# Designing a minibinder against a bis(5'-nucleosyl)-tetraphosphatase

The target is an asymmetrical bis(5'-nucleosyl)-tetraphosphatase from Phycisphaerae, or possibly one domain of it. Enzymes of this family cleave dinucleoside tetraphosphates.

Target sequence: MKTERSAGFIIFRNSSAGERLFLLLDYGSHWDYPKGHVEAGEDDLTAARRELVEESGITQVKLVPGFAQEISYIFRGRRGGLIQKSVVFFLAEVESDQITLSHEHVGFAWLNAQTASRRVSYANARSVLTAAIKHLDDGGPNLFDSPI

Starting binder, 63 residues: MKIFLEEIKDKKIREEIEEIIKKGKPSNYEELLEILLSYGFDSLALEKVDGKWFLADRPKFED

Co-folded model of the target and the binder:
Amino acid sequence: MKTERSAGFIIFRNSSAGERLFLLLDYGSHWDYPKGHVEAGEDDLTAARRELVEESGITQVKLVPGFAQEISYIFRGRRGGLIQKSVVFFLAEVESDQITLSHEHVGFAWLNAQTASRRVSYANARSVLTAAIKHLDDGGPNLFDSPI
Amino acid sequence: MKIFLEEIKDKKIREEIEEIIKKGKPSNYEELLEILLSYGFDSLALEKVDGKWFLADRPKFED
């Protein structure tokens, strides 16, 4: 059975009303986060950043520390054989809503948590979003602030 | 071997899948998926979440 690895981002921004909005891309057949294949000699975060630029045009993110969620699945590939794929998702915030799609994508959306959960096509993508929201709600980035 | 069917929402489809698995007696997850594909469940995949394997519908090949 062949194996594949991808890396990507859950990207969010805060609306002017203070609501978190998550980026989803429309791949034509399904909605998912920006992700792509990790190349030989490339680490996961480097691949995730490269794919984010290629698929969405986003070059500047604020990485949320302490979040890396991996999914794994087995499916039938285009050539008929089974593929085991793993994907790691990092979590990052952006300031801008500007998206420049690659020609391979049909569209994009900035969606609140509830709508994004309904829009993603796959159960594992939904599970990763739930984990990201919990991480943000638990105050992960601010838990270690201490005065000297 | 344990799989979870909660992502297959149609009860009749879940029961059919359970009968196919019971009859086919797969020894691993790869064999399980191959058996289901042979019955025409062409869009099924196995998804691992929190150490558990779920059967899920993924209607398109990934690049």
């Amino acid at each position: 059975m062949k194996t594949e690895r991808s890396a990507g981002f859950i990207i969010f921004r805060n609306s002017s009303a203070g609501e978190r909005l998550f980026l989803l891309l429309d791949y034509g057949s399904h909605w998912d986060y920006p992700k792509g294949h990790v190349e030989a000699g490339e680490d996961d975060l480097t691949a995730a950043r490269r794919e984010l630029v290629e698929e969405s045009g986003i070059t500047q993110v604020k990485l949320v520390p302490g979040f890396a969620q991996e999914i794994s699945y087995i499916f039938r590939g285009r050539r008929g054989g089974l593929i085991q794929k793993s994907v790691v998702f990092f979590l990052a915030e952006v300031e801008s809503d500007q998206i420049t799609l690659s020609h391979e994508h049909v569209g994009f959306a900035w969606l609140n948590a509830q709508t994004a959960s309904r829009r993603v096509s796959y159960a594992n993508a939904r599970s990763v979003l739930t984990a990201a929201i919990k991480h943000l709600d638990d105050g992960g980035p601010n838990l270690f602030d201490s005065p000297i | 071997m344990k799989i979870f069917l909660e992502e297959i929402k149609d009860k009749k489809i879940r029961e059919e899948i359970e009968e196919i698995i019971k009859k086919g007696k797969p020894s691993n997850y790869e064999e399980l998926l191959e058996i289901l594909l042979s019955y025409g469940f062409d869009s099924l995949a196995l998804e691992k979440v929190d150490g558990k394997w779920f059967l899920a519908d993924r209607p398109k090949f990934e690049d």

The site centres on a target strand running from S72 to R76, whose Y73, I74 and F75 offer broad nonpolar surfaces. Nearby lie L82 on a strand, Y122 in a loop, and A123 and N124 on a helix. The binder's first strand pairs with the target through backbone hydrogen bonds, joining binder L46 to target I74 and binder K48 to target S72. Its second helix, second strand and C-terminal tail add side-chain contacts.

All structures and effects here are computed predictions, with no binding measurements behind them. Each round mutates the working design, the best so far, and is compared with it.

## Round 1: Positions 53 and 58

Changing W to V at position 53 and R to W at position 58, both in the binder's second strand, is predicted to weaken binding. Binder W53 rests against target I74, whereas the smaller valine finds no lasting contact. The new W58 touches target Y73, F75 and Y122 but lacks the arginine's hydrogen bond to Y73. Either loss could be responsible, and neither mutation is kept.

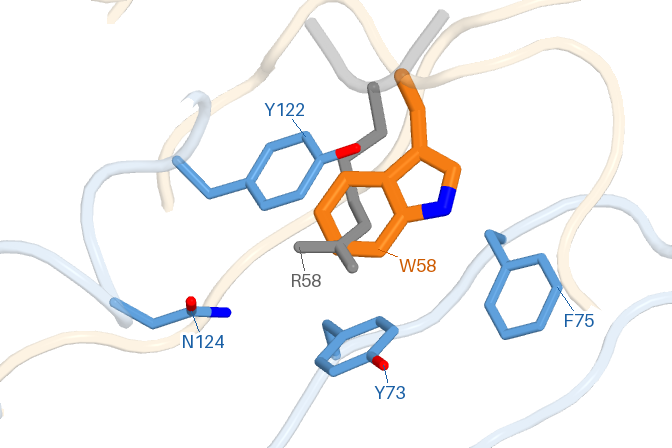
R to W at position 58 beside target Y73, F75, Y122 and N124, with the old side chain gray, the new one orange and target residues blue. Dashes in these pictures mark polar contacts in a single prediction; the description keeps to bonds found in a majority of the models.

## Round 2: Position 34

The mutation E to L at position 34, in the second helix, is predicted to be tolerated without benefit. Both side chains lie against target L82. Leucine looks the more natural partner, but the methylene groups of glutamate may already supply enough nonpolar surface. The glutamate stays.

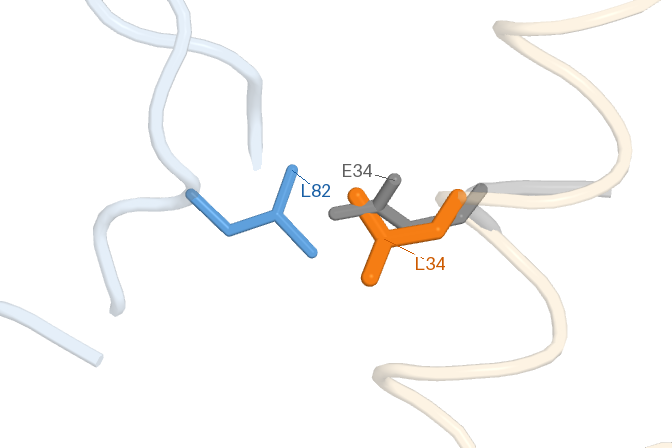
E to L at position 34, next to target L82.

## Round 3: Positions 60 and 63

Two tail mutations, K to G at position 60 and D to R at position 63, are together expected to help. The glycine retains only a trace of the lysine's contact with target S29. The aspartate grazes target R78, while the arginine has no settled partner. Elsewhere, binder R58 gains a hydrogen bond to target N124. A more flexible tail may let neighbouring residues settle better, but the credit cannot be divided. Both mutations enter the working design.

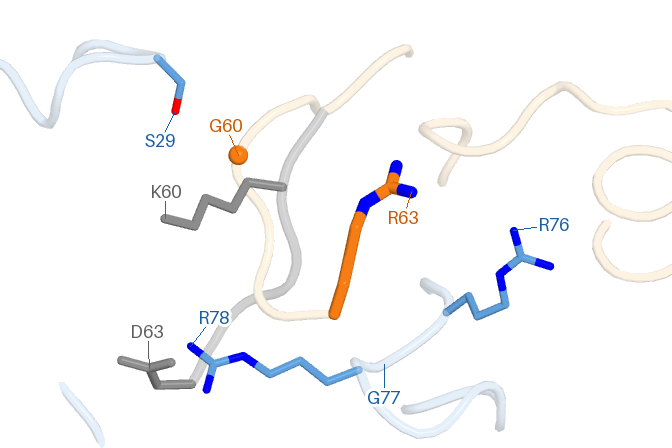
K to G at position 60 and D to R at position 63 near target S29, R76, G77 and R78, with the old binder overlaid on the new pose.

## Round 4: Position 47

With E to D at position 47, in the first strand, predicted binding is essentially unchanged. The glutamate lies against target Y73 and N124 and hydrogen bonds to the N124 backbone. The shorter aspartate only brushes these residues, so that bond appears dispensable, at least while an acid occupies the position. The working design keeps E47.

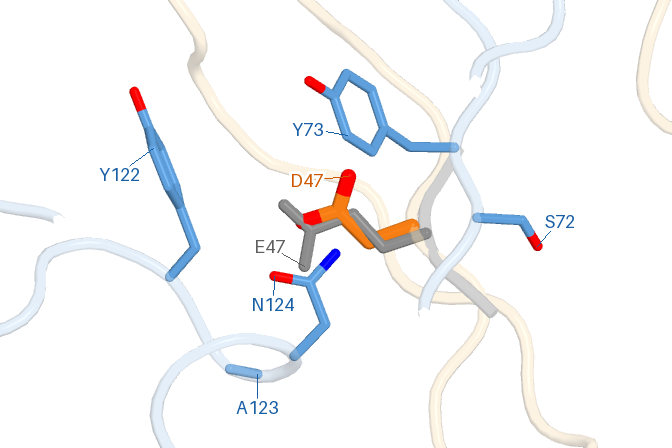
E to D at position 47, among target S72, Y73, Y122, A123 and N124.

## Round 5: Position 47

Substituting E to W at position 47 is expected to hurt. The indole spreads across target Y73, Y122, A123 and N124, but the glutamate's hydrogen bond disappears, as does the one from binder R58 to target N124. Added surface apparently does not compensate for replacing an acid in this polar setting. The mutation is dropped.

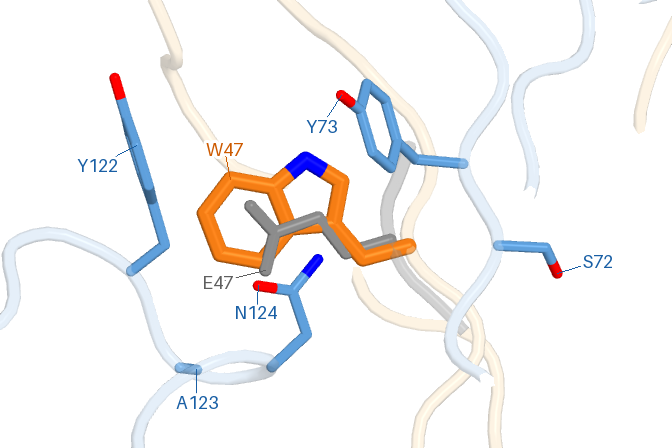
E to W at position 47, with target Y73, Y122, A123 and N124.

## Round 6: Position 7

A change of E to L at position 7, in a binder loop, is predicted to be damaging. In the working design, the glutamate touches target A123 and forms a salt bridge with target R126. Leucine cannot pair with that charge and makes no steady contact in its place, which probably explains the cost. E7 is retained.

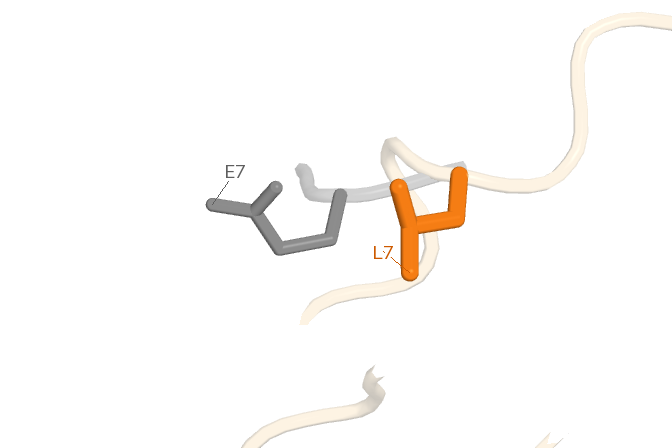
E to L at position 7, with the old binder overlaid on the new pose and no target residue near enough to draw.

## Round 7: Position 45

The mutation A to V at position 45, in the first strand, is predicted to weaken binding. Alanine sits against target F75. Valine reaches target Y73 as well, but the binder shifts: its D42 loses the salt bridge to target R76, which pairs with binder E34 instead, and its E47 leaves target Y73. The branched side chain may be too large for the original fit, and the alanine stays.

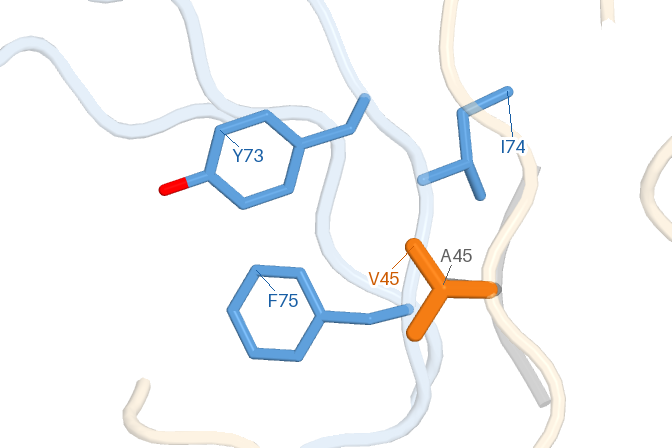
A to V at position 45, against target Y73, I74 and F75.

## Round 8: Position 48

Changing K to N at position 48 is predicted to be tolerated. Asparagine gives up the lysine's packing against target S72 but preserves the backbone hydrogen bond, as suits a strand pairing that depends on the main chain. Binder R58 also loses its bond to target N124, with no evident net cost. The working design is unchanged.

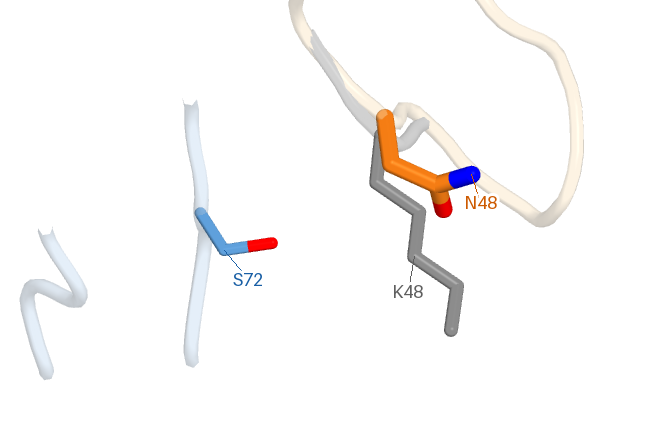
K to N at position 48, opposite target S72.

## Round 9: Position 33

The mutation L to I at position 33, in the second helix, is predicted to be severely damaging. Leucine contacts target I74, while isoleucine meets target L82 instead. Binder E30, E34 and D42 lose their respective contacts with target M1, L82 and R76. The two side chains are isomers, so shape is the likely cause: branching next to the backbone may unsettle how the helix sits. L33 remains.

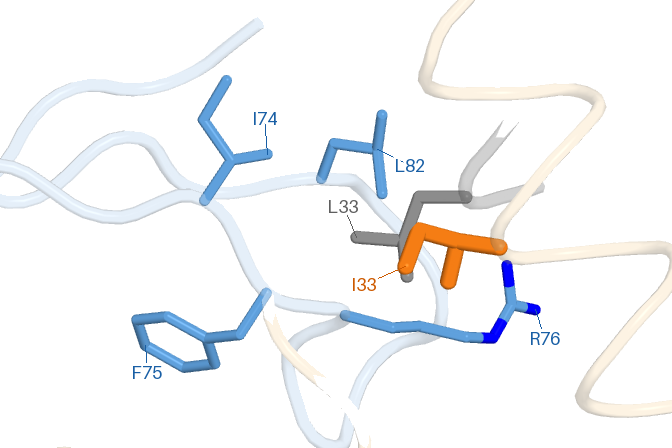
L to I at position 33, near target I74, F75, R76 and L82.

## Round 10: Position 50

No appreciable effect is predicted for D to E at position 50, in the loop after the first strand. Neither acid holds a steady contact with the target, so the extra methylene group probably has little to act on. The mutation is not adopted.

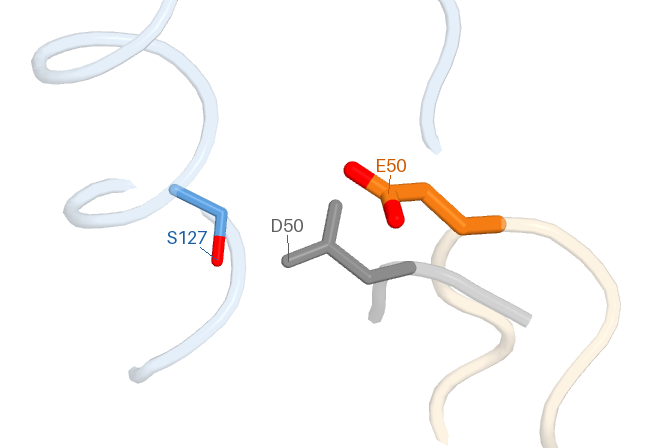
D to E at position 50, with target S127.

## Round 11: Position 58

On its own, R to N at position 58 is expected to hurt. The long arginine lies along target Y73 and Y122 and hydrogen bonds to target N124, whereas asparagine only skims Y122. Binder E47 also loses its bond to the N124 backbone, and a new one between binder D50 and target S127 does not make up the difference. Reach seems to matter here, and the arginine stays.

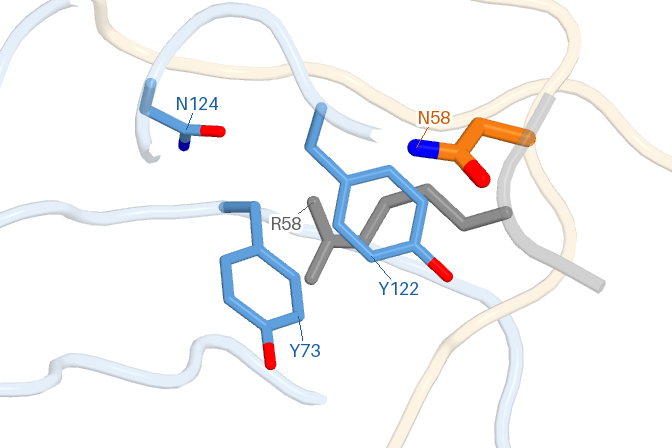
R to N at position 58, beside target Y73, Y122 and N124.

## Round 12: Positions 45 and 62

Combining A to Y at position 45 with E to W at position 62 is predicted to weaken binding sharply. The tyrosine keeps alanine's contact with target F75 and adds Y122, but binder R58 loses Y122 and Y73, and binder E47 loses Y73. In the tail, tryptophan removes a negative charge near target E4 yet finds no partner. Crowding at position 45 would agree with round 7, although this pair cannot establish it. Both mutations are discarded.

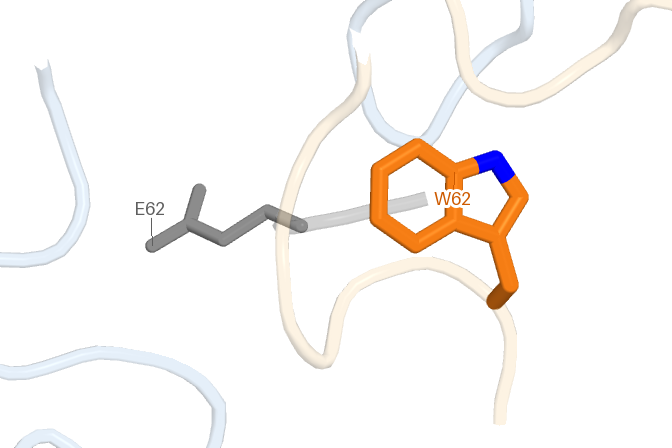
E to W at position 62, with the old binder overlaid on the new pose and no target residue close enough to appear.

## Round 13: Position 47

The mutation E to H at position 47 is predicted to be damaging. Histidine touches target Y73, Y122 and N124 but lacks the glutamate's charge and its hydrogen bond. The binder also moves, pulling its L33 off target I74 and its E34 off target L82. Like tryptophan, this ring seems a poor substitute for the acid, and it is not kept.

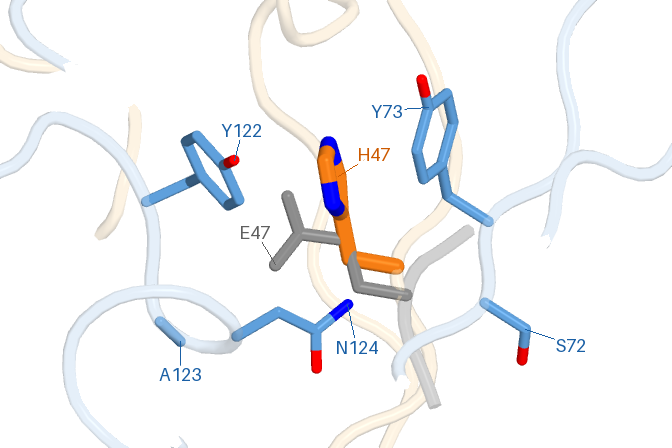
E to H at position 47, with target Y73, Y122 and N124.

## Round 14: Position 42

Lengthening D to E at position 42, in the loop before the first strand, is expected to be neutral. Either carboxylate forms a salt bridge with target R76, whose flexible side chain can presumably accommodate the difference. The working design retains the aspartate.

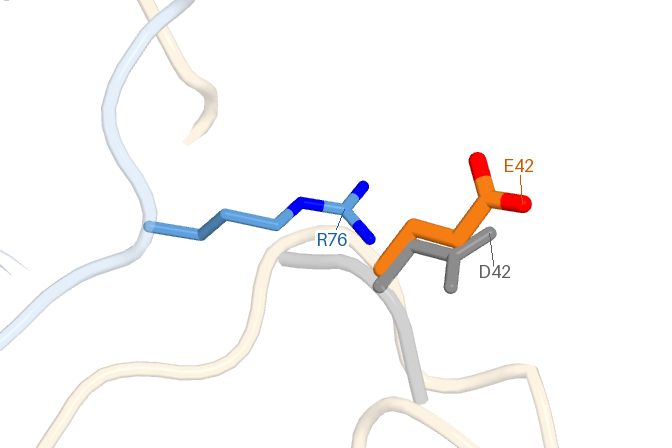
D to E at position 42, facing target R76.

## Round 15: Position 47

A large loss of binding is predicted for E to G at position 47. With the side chain gone, the hydrogen bond to target N124 vanishes and only faint contact with target S72 and Y73 remains. Aspartate also touches lightly yet is tolerated, so the cost more likely reflects the missing acid and glycine's tendency to loosen a strand. The glutamate is kept.

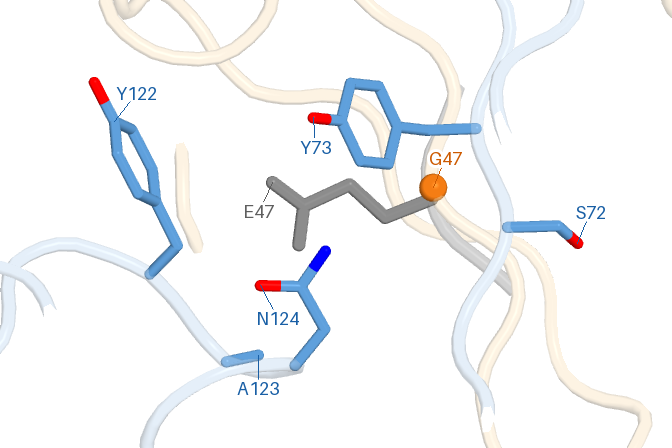
G in place of E at position 47, near target S72, Y73 and N124.

## Round 16: Position 59

Changing P to N at position 59, at the start of the tail, is expected to hurt. The proline's backbone hydrogen bonds to target Y122, while asparagine loses that bond and touches target S29 instead. The rigid proline ring may hold the backbone in a suitable orientation. P59 stays.

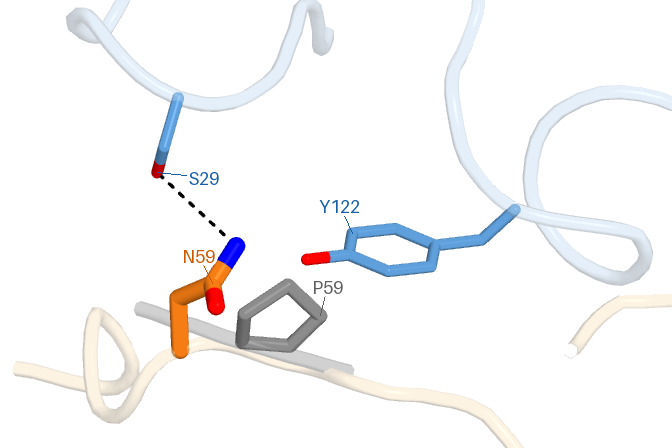
P to N at position 59, with target S29 and Y122.

## Round 17: Position 61

The tail mutation F to R at position 61 is predicted to strengthen binding. Phenylalanine makes only glancing contact with target F75, so little packing is sacrificed. The arginine, however, lies near target R78, where like charges would ordinarily repel. These contacts do not explain the gain. The mutation joins the working design.

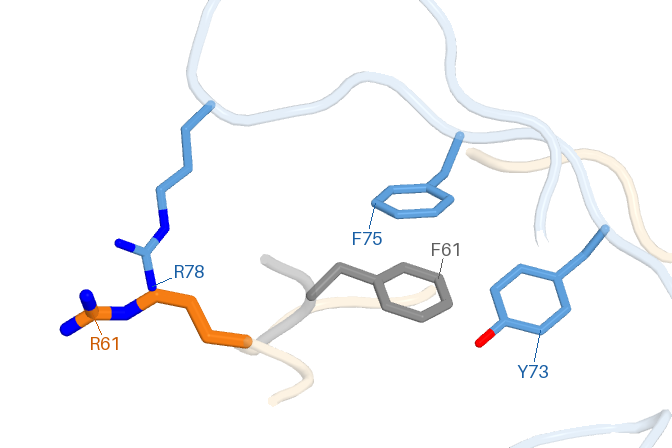
F to R at position 61, near target Y73, F75 and R78.

## Round 18: Position 49

In the first strand, V to I at position 49 is predicted to be advantageous. Valine touches target N124, whereas isoleucine meets the methyl group of target A123, plausibly a better match for a nonpolar side chain. Both residues are branched in a way that suits strands. Binder R63 also gains a backbone hydrogen bond to target K85. The isoleucine is carried forward.

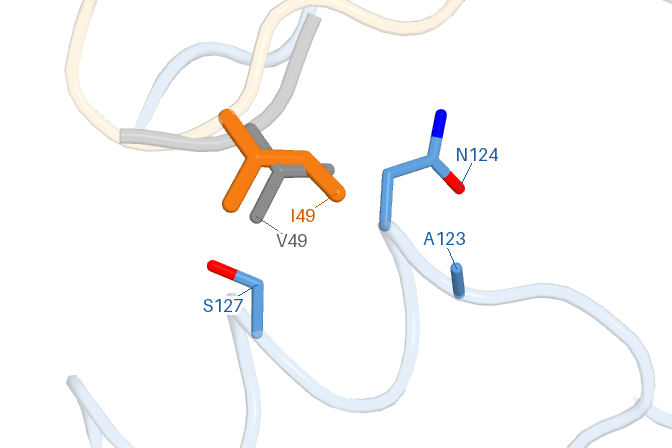
V to I at position 49, beside target A123, N124 and S127.

## Round 19: Positions 33 and 47

Together, L to V at position 33 and E to Q at position 47 are predicted to be highly damaging. Beforehand, the leucine contacts target I74 and L82, and the glutamate engages target Y73 and N124. The mutant cannot be placed reliably on the target, so its contacts are unknown. Valine branches early like isoleucine, and glutamine removes the charge, so either could contribute. Neither is kept.

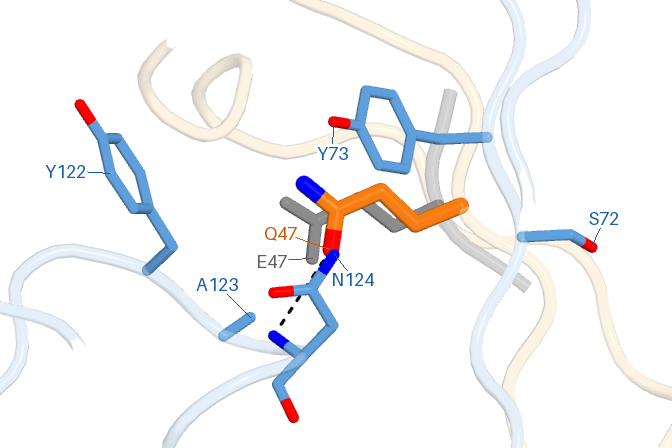
E to Q at position 47, with target S72, Y73, Y122, A123 and N124.

## The final design

The best design overall is the working design from round 18: MKIFLEEIKDKKIREEIEEIIKKGKPSNYEELLEILLSYGFDSLALEKIDGKWFLADRPGRER

It carries V to I at position 49, K to G at position 60, F to R at position 61 and D to R at position 63. It is predicted to bind far better than the starting design, and its interface is modelled with confidence. In this model, binder R61 makes a backbone hydrogen bond to target S29, binder E62 pairs with target K85, and binder R63 forms salt bridges with target E55 and E104. These tail contacts are not seen consistently in earlier models, so they explain the gains only tentatively.

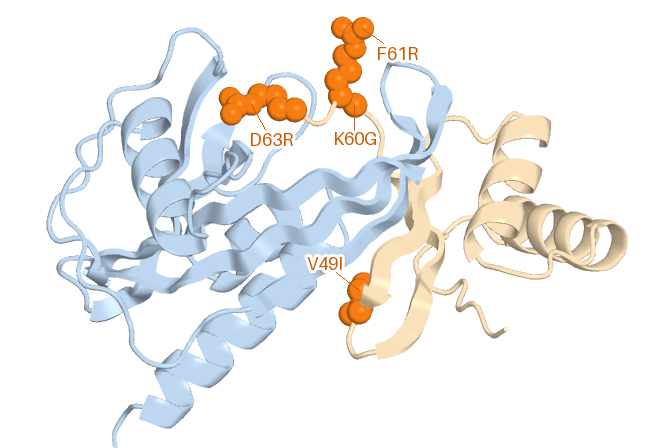
The whole final complex, with the target pale blue, the binder pale orange and side chains that differ from the start as orange spheres.

## What this target wants from a binder

The predictions favor a binder strand paired with target S72 and I74 through positions 48 and 46. Along that strand, they favor a small alanine at 45 against target F75, an acid at 47 near target Y73 and N124, and isoleucine at 49 against target A123.

Around the strand, the models prefer leucine at 33 against target I74, a long arginine at 58 across target Y73 and Y122, and proline at 59. Acids suit position 7, near target R126, and position 42, facing target R76. W53 also covers target I74, though its role is not tested alone. In the tail, arginine is favored at 61, as is the combination of glycine at 60 and arginine at 63.

Positions 34, 48 and 50 accept the substitutions tried. The predictions argue against early branching at 33, added bulk at 45, rings or glycine at 47, and a short side chain at 58. At this site, touching more target residues is no assurance of better predicted binding.